# Side-chain replacements at a nanobody interface with toxin YoeB

The target was toxin YoeB from Candidatus Collierbacteria, possibly a single domain of it: MFTILPIDPEVIDQAKKHNLSKKFQKCCDLIVTNIVHPSLNVELMKPKQLEIYSFRIDRKYRALFLYQDNKQAIEIVAITVHYH

The starting binder was a 125-residue nanobody (VHH): EVQLVESGGGLVQPGGSLRLSCAASGVNISGNIVGWFRQAPGKGREFVATHSDYRYTRRTNYADSVKGRFTISRDNAGNSVYLQMNSLRAEDTAVYYCLFFEIRFLSDDNERVYWGQGTQVTVSS

Predicted starting complex, target first:
């Protein structure tokens, strides 16, 4: 079971701005039960040594996150339109 | 817009020390991820160090080859990143690049990783 650390209000506001609040909450619920669920499409971003990960919200948007040292919690840090 | 300018490179003898600096402009490094990579002649770009500093995540990582010898640090007030390099060896000879990863939300802009132009470090007898 994964914990999502308290989410920055700015991330919540960006989800609202782009009409993603319901989809984002659904992703968060899924992470708690199964972060490796295929629909999340968790990816390690480049450069890999920064240890920045993303999960998919929909076809256009992803959320960036960092694992905590215990690997049982994550910190969501941004919503992005595109990634490399 | 975003610029990273490295300085502090030079020629040094084995066992010596250098301190690299990276001045950032067009961005605030506070609450973001910074780092150093290096590239020796004929080789790919190699990870050296990173420092992550965001709300709940504070992490420093080093390549095994530099652990115990190099220290990354930052000065948020001066918007600068540093790499203290001690006990230098010939294999540390490379161009050193400062790196900045912008965590903040980007709607239609895909550029999140910024690199400096590099500073040469040469360790030679």
């Amino acid at each position: 079971m994964f914990t999502i650390l308290p989410i920055d209000p700015e991330v919540i506001d960006q989800a609202k701005k782009h009409n993603l609040s319901k989809k984002f909450q659904k992703c968060c619920d899924l992470i708690v039960t199964n972060i490796v669920h295929p629909s999340l499409n968790v990816e390690l971003m480049k450069p890999k040594q920064l240890e920045i990960y993303s999960f998919r919200i929909d076809r256009k948007y992803r959320a960036l996150f960092l694992y905590q040292d215990n690997k049982q919690a994550i910190e969501i840090v941004a919503i992005t339109v595109h990634y490399h | 817009e975003v610029q990273l300018v490295e300085s502090g490179g030079g020629l040094v003898q084995p066992g010596g020390s250098l301190r690299l600096s990276c001045a950032a402009s067009g961005v605030n490094i506070s609450g973001n991820i910074v780092g150093w990579f290096r590239q020796a002649p004929g080789k790919g770009r190699e990870f050296v160090a990173t420092h992550s500093d965001y709300r709940y995540t504070r992490r420093t990582n080093y390549a095994d080859s530099v652990k115990g010898r190099f220290t990354i640090s930052r000065d948020n007030a001066g918007n600068s990143v540093y790499l203290q390099m001690n006990s230098l060896r010939a294999e540390d000879t490379a161009v050193y690049y400062c790196l900045f990863f912008e965590i903040r939300f980007l709607s239609d802009d895909n550029e999140r990783v910024y690199w400096g132009q590099g500073t040469q470090v040469t360790v030679s007898s």

The site combined a hydrophobic surface on the target (L50, I52, L64, L66 and V77) with an acidic rim (D8, E51, D69 and E75) and its C-terminal segment. The nanobody engaged it mainly through CDR2 and CDR3. Residues are numbered sequentially along each chain, not by an antibody scheme.

All structures and effects on binding were computed, and none was measured. Each step applied one or two replacements to the running best and was compared with it.

## The CDR loops and the target's strands

Step 1 made the replacement Y54L in CDR2. The tyrosine had lain against the target's E75 and V77, with hydrogen bonds to D8 and the V77 backbone. The variant was expected to be a stronger binder and became the running best. Leucine gave up those contacts and took over the contact with target L66 from binder T57, while binder R55 gained a backbone hydrogen bond to E75. A compact hydrophobic side chain probably let this loop settle better against the strand.

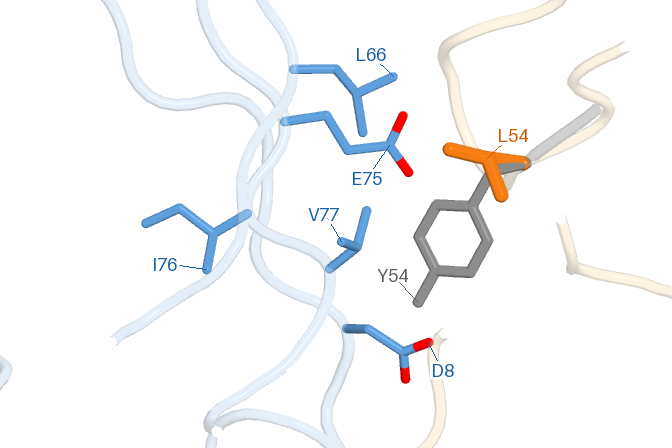
Y54L beside target D8, L66, E75 and V77, with the old side chain gray, the new one orange and target residues blue. Throughout, dashed lines are the polar contacts of just the one model drawn; only those that persist from model to model count as bonds in the text.

Step 2 combined I33P in CDR1 with D109I in CDR3. I33 had touched the target's L50 and I52, whereas D109 had no lasting partner. The pair was predicted to boost binding and was carried forward. Proline kept only L50, but I109 nestled among target M45, R62, L64, T80 and H82 and formed a backbone-to-backbone hydrogen bond with V81. Replacing an idle charge with a buried hydrophobic group was a plausible source of the gain, although neither replacement was tested alone.

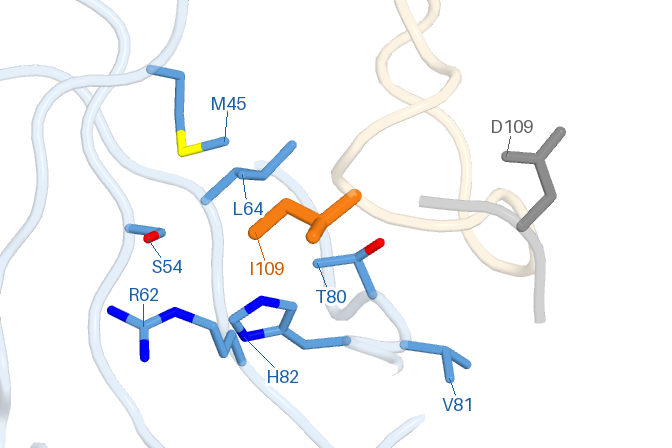
D109I near target M45, R62, L64, T80, V81 and H82, with the old binder laid onto the new pose.

Step 3 introduced D53N and F105G. D53 had made no persistent contact, while F105 had rested on the target's Q14, H18, Y61, I79 and T80. Together they were predicted to stabilize the complex, and this design became the running best. Neither new residue engaged the target. However, binder R104 gained a salt bridge with D8 and a hydrogen bond to the V77 backbone, and binder D108 bonded to the Y83 backbone. Glycine's flexibility may have allowed CDR3 to rearrange, and removing a negative charge may also have suited this acidic site.

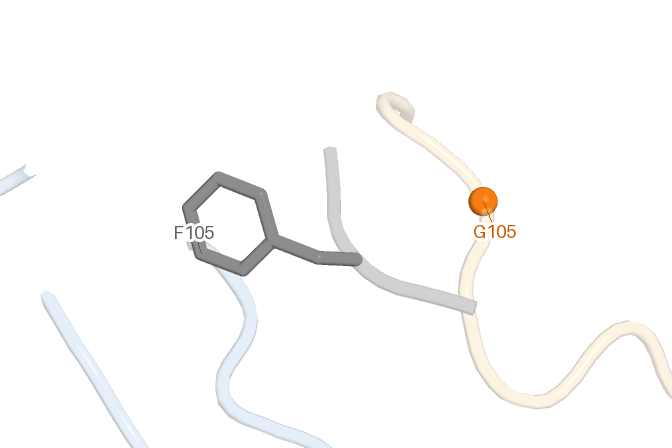
F105G, with the old binder laid onto the new pose and no target residue near enough to be drawn.

## The acidic rim and the C-terminal segment

Step 4 paired R59L with L106W. R59 had formed salt bridges with the target's E51 and D69 and a hydrogen bond to the Y67 backbone; L106 had only grazed V81. By the model, the variant was less likely to bind, and it was dropped. Tryptophan reached target H18, I79 and T80, but L59 merely leaned on E51. The added packing apparently did not make up for the lost polar network.

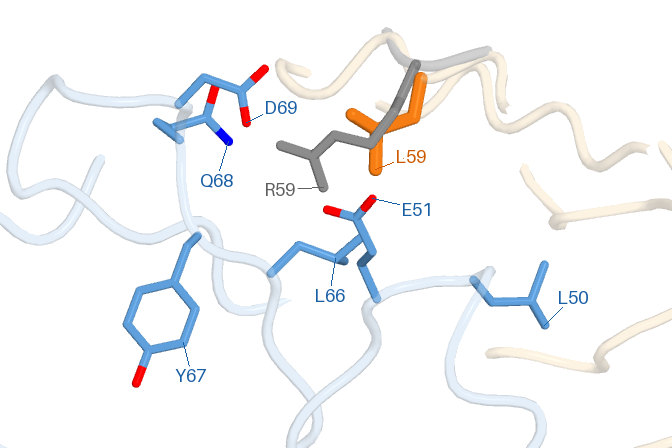
R59L beside target E51, Y67 and D69.

Step 5 tested the conservative replacements D108E and I109L. D108 had touched target Y83 and bonded to its backbone, and I109 had occupied the pocket around M45, R62 and L64. The combination was predicted to diminish binding and was not kept. E108 retained Y83 and added a hydrogen bond to H82, while L109 kept most of the pocket but lost R62. Isoleucine's branching may have fitted better, though such small contact changes offered little explanation.

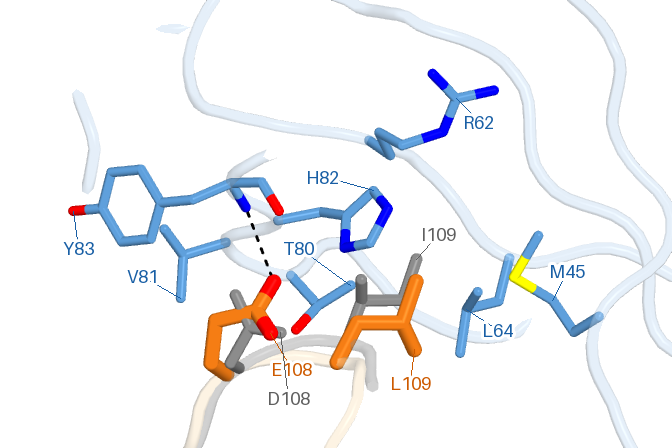
I109L and D108E among target M45, R62, L64, H82 and Y83.

In step 6, R59Q was combined with N110D. R59 had bridged the target's E51 and D69, and N110 had only brushed M45 and H82. A weaker binder was expected, so the running best stood. Glutamine made just faint contact with L50, E51, L66 and Y67, and D110 remained marginal at H82. A shorter, neutral side chain at 59 could not form salt bridges, which probably contributed.

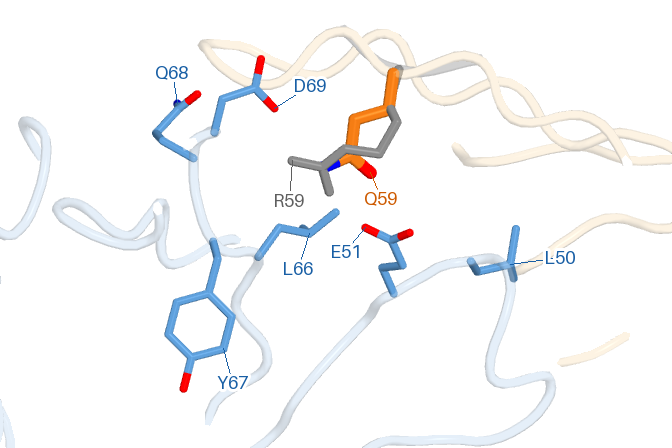
R59Q near target L50, E51, Y67 and D69.

Step 7 made I109E and N110S, replacing the isoleucine in the target's M45–L64 pocket and its lightly engaged neighbor. This was predicted to destabilize the complex and was set aside. E109 kept only M45 and lost the backbone bond to V81, S110 had no regular partner, and binder L106 picked up H18. Burying a carboxylate is costly, so glutamate was probably a poor match for the pocket, even with target R62 nearby.

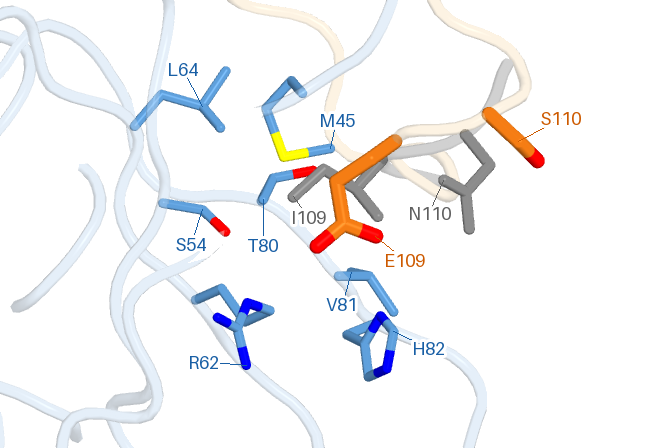
I109E and N110S near target M45, R62, L64, V81 and H82.

## The N-terminal edge and the hydrophobic center

Step 8 combined Y56N with R104K. Y56 had covered the target's L5, P6 and E75, with a backbone hydrogen bond to E75. R104 had formed salt bridges with D8 and E10 and bonded to the V77 backbone. The pair was predicted to be harmful and was discarded. N56 lost P6 and K104 kept only E10, although binder S107 gained a backbone bond to T80. A small polar residue may have suited the surface at L5 poorly, but the two effects could not be separated.

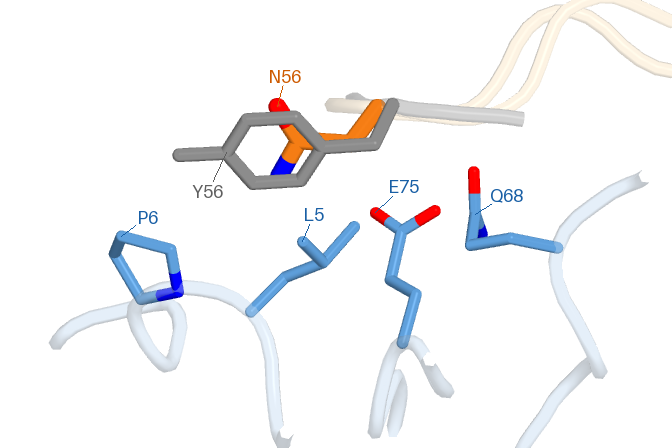
Y56N beside target L5, P6 and E75.

Step 9 brought together L54F and D108G. L54 had sat against target L66, and D108 had held Y83. The variant was expected to be a weaker binder and was not adopted. Phenylalanine touched both L66 and V77, and binder I103 gained L64. Glycine, however, lost the hydrogen bond to Y83, and neighboring I109 lost its backbone bond to V81. A loosened CDR3, an ill-fitting ring at 54, or both could have been responsible.

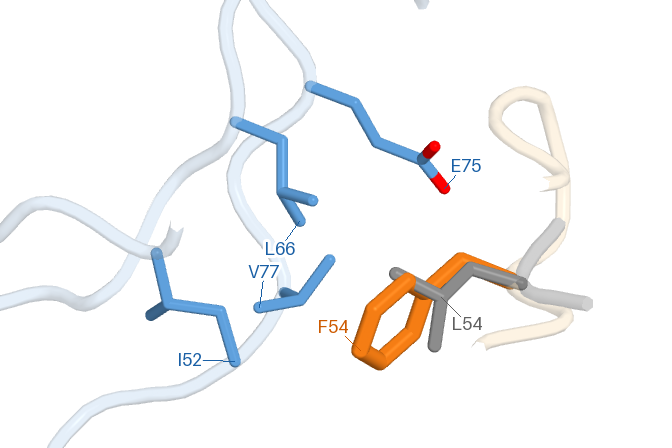
L54F near target I52, L66, E75 and V77.

Step 10 introduced F101I and S107N. F101 had spanned the target's L50, I52 and L64, while S107 had skimmed T80 and V81. The model made this design far less likely to bind, and it was dropped. I101 touched P47 and L50 but no longer reached I52 or L64, and N107 stayed peripheral. Binder L99, D108 and I109 also lost packing contacts. The aromatic ring had probably filled the center in a way that supported the rest of CDR3.

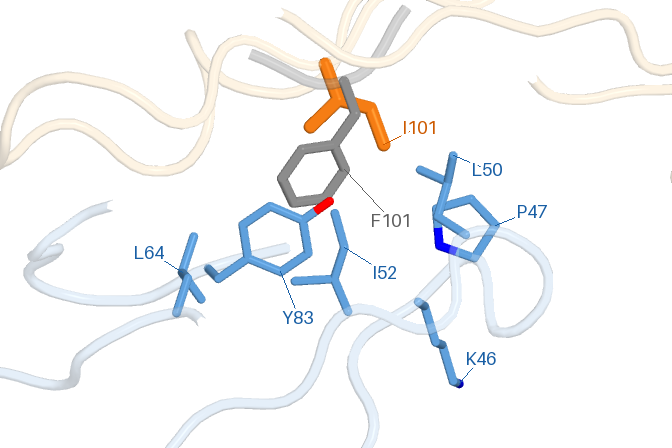
F101I near target P47, L50, I52 and L64.

Step 11 tested Y56I alone, removing the ring that lay on target L5, P6 and E75. It was predicted to be harmless but no improvement, so tyrosine stayed. Isoleucine kept L5, E75 and the backbone hydrogen bond, while the P6 contact and binder R55's bond to E75 disappeared. Another hydrophobic side chain thus seemed sufficient here.

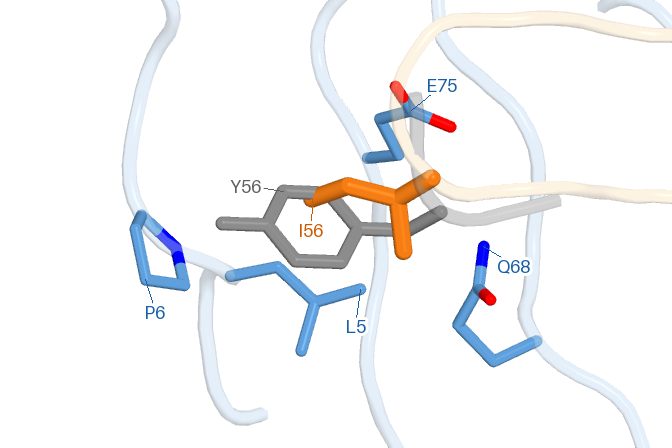
Y56I beside target L5, P6 and E75.

Step 12 paired L54G with I103T, at positions that had contacted the target's L66 and V77, respectively. The pair was predicted to destabilize the complex severely and was rejected. Glycine scarcely reached L66, while threonine still touched V77. Despite scattered new contacts, binder R104 lost its links to D8 and V77, and D108 lost its bond to Y83. Stripping nonpolar bulk from both positions probably left the hydrophobic surface poorly covered.

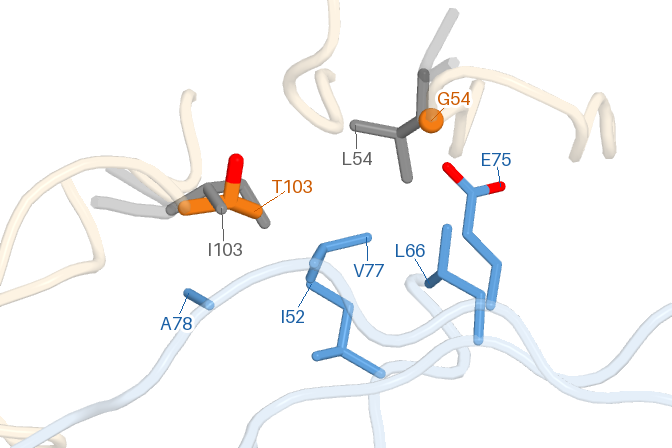
I103T and L54G near target I52, L66, E75 and V77.

Step 13 combined P33W with F101L. P33 had touched only target L50, and F101 had covered L50, I52 and L64. A much weaker binder was expected, and neither replacement was retained. Tryptophan reached L50, I52 and L66 and bonded to the L50 backbone. Leucine lost L64, which binder I103 picked up, and binder I109 lost M45 and R62. Bulk at 33 and the missing ring at 101 may each have disturbed the seating of CDR3.

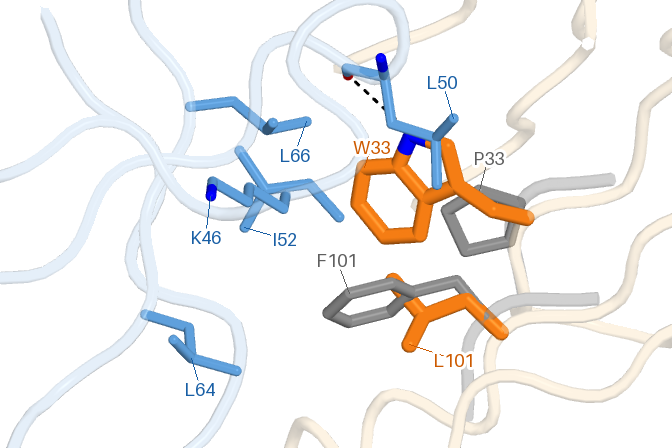
F101L and P33W near target L50, I52, L64 and L66.

Step 14 made R104S alone, removing the arginine that engaged the target's D8, E10 and V77 backbone. Predicted binding was essentially unchanged, and the running best was kept. Serine found no partner and binder I109 lost R62, but binder L106 gained H18, Y61 and I79. The salt bridges may have been worth little because they competed with water, or the new packing may have offset their loss.

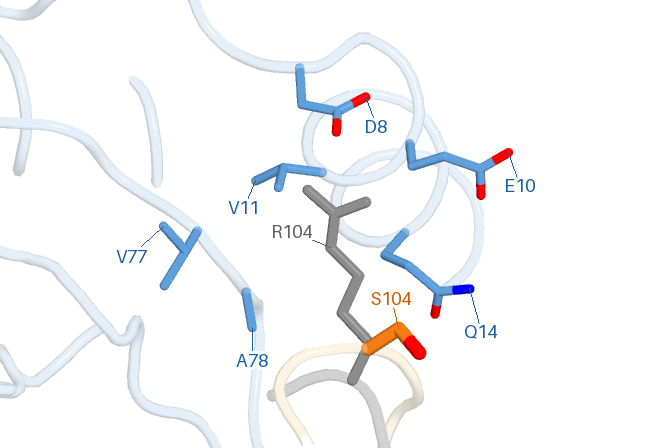
R104S near target D8, E10 and V77.

Step 15 applied P33Y alone to the proline resting on target L50. It was predicted to diminish binding sharply and was not carried forward. Like tryptophan, tyrosine touched L50, I52 and L66 and bonded to the L50 backbone. Binder L106 gained packing, but R104 lost its bond to V77, D108 its bond to Y83, and I109 its contact with R62. A large ring at 33 appeared to win local contacts at the expense of the wider fit.

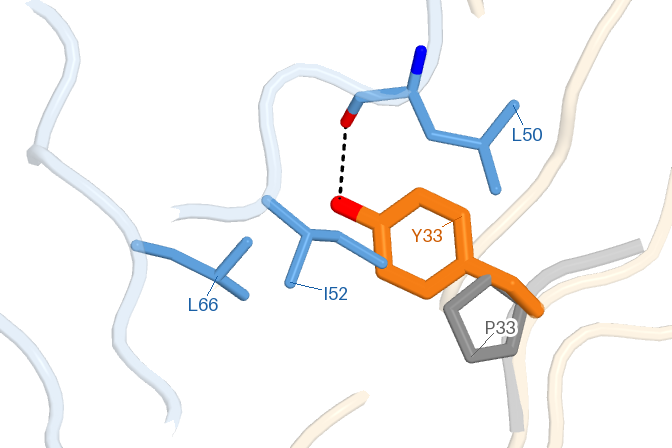
P33Y beside target L50, I52 and L66.

## The P47–E51 segment and the end of CDR3

Step 16 introduced T50R and R112N. Binder T50 had lain against the target's Q49 and L50, and R112 had hydrogen-bonded to T80. The pair was predicted to be very harmful and was dropped. R50 bonded to the L50 backbone and touched L66, while N112 lost hold of the target. The whole pose shifted, separating binder P33 from L50, F37 from P47 and F47 from Q49, though other contacts formed. Arginine was probably too long for the space that threonine had occupied.

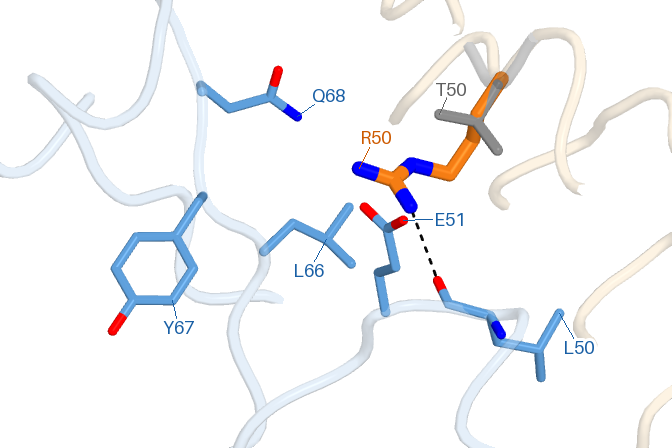
T50R near target L50, E51 and L66, with the old binder laid onto the new pose.

Step 17 combined R59Y with V113R. R59 had linked the target's E51, D69 and Y67, and V113 had lightly touched K46 and P47. The design was far less likely to bind, by the model, and was discarded. Tyrosine hydrogen-bonded to E51 and the Q49 backbone but could not replace the salt bridges. R113 lay along K46 and P47 and bonded to the K46 backbone, while binder F101 lost L64 and I109 lost R62. Removing a positive charge from an acidic patch and adding one beside a lysine may both have been unfavorable.

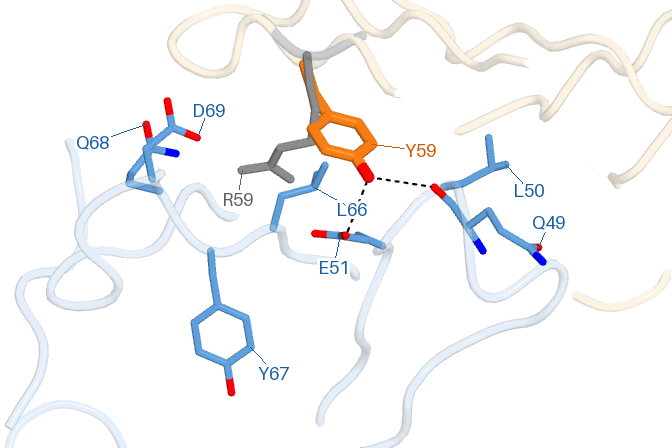
R59Y near target Q49, L50, E51 and D69.

Step 18 tested N110P alone, at a residue that had only grazed the target's M45 and H82. It was predicted to diminish binding, leaving the running best in place. Proline did not engage the target, binder D108 lost Y83, and binder I109 lost M45. Proline's restricted backbone probably distorted the loop that positioned these neighbors.

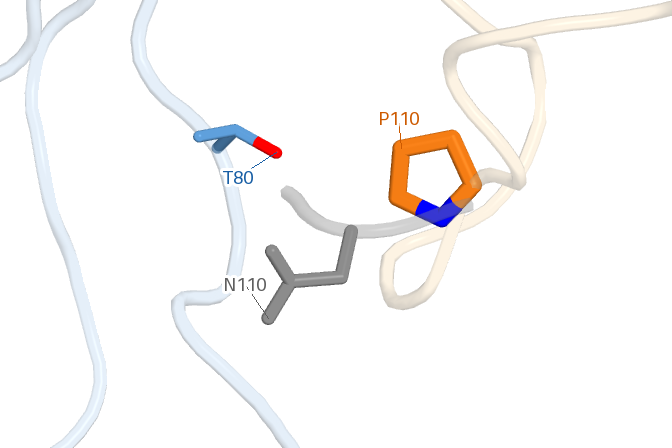
N110P near target T80.

## The interface as a whole

The best design overall came from step 3 and carried I33P, D53N, Y54L, F105G and D109I. It was expected to be a much stronger binder than the start, and its interface was predicted with confidence.

Its sequence was: EVQLVESGGGLVQPGGSLRLSCAASGVNISGNPVGWFRQAPGKGREFVATHSNLRYTRRTNYADSVKGRFTISRDNAGNSVYLQMNSLRAEDTAVYYCLFFEIRGLSDINERVYWGQGTQVTVSS

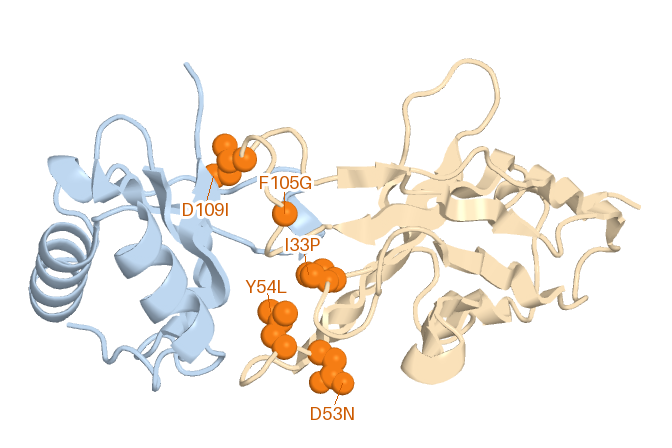
The final complex, with the target pale blue, the binder pale orange and side chains that differ from the start as orange spheres.

The predictions favored well-fitted hydrophobic side chains at the center: phenylalanine at binder position 101 over the target's L50, I52 and L64, leucine at 54 against L66, and isoleucine at 103 on V77. They also favored isoleucine at 109 in the M45–L64 pocket, with its backbone paired to V81. At the rim, they favored arginine at 59 facing the target's E51 and D69, and aspartate at 108 holding Y83. Much of this evidence came from paired replacements, so the individual contributions remained uncertain.

Binder position 56 accepted tyrosine or isoleucine, 104 tolerated serine, and the best design needed no ring at 105. The predictions argued against large aromatics at 33 and proline at 110 and, less directly, against a long side chain at 50, a charge at 109 or loss of the charge at 59. Overall, they favored side chains that kept CDR2 and CDR3 seated together over those that simply touched more of the target.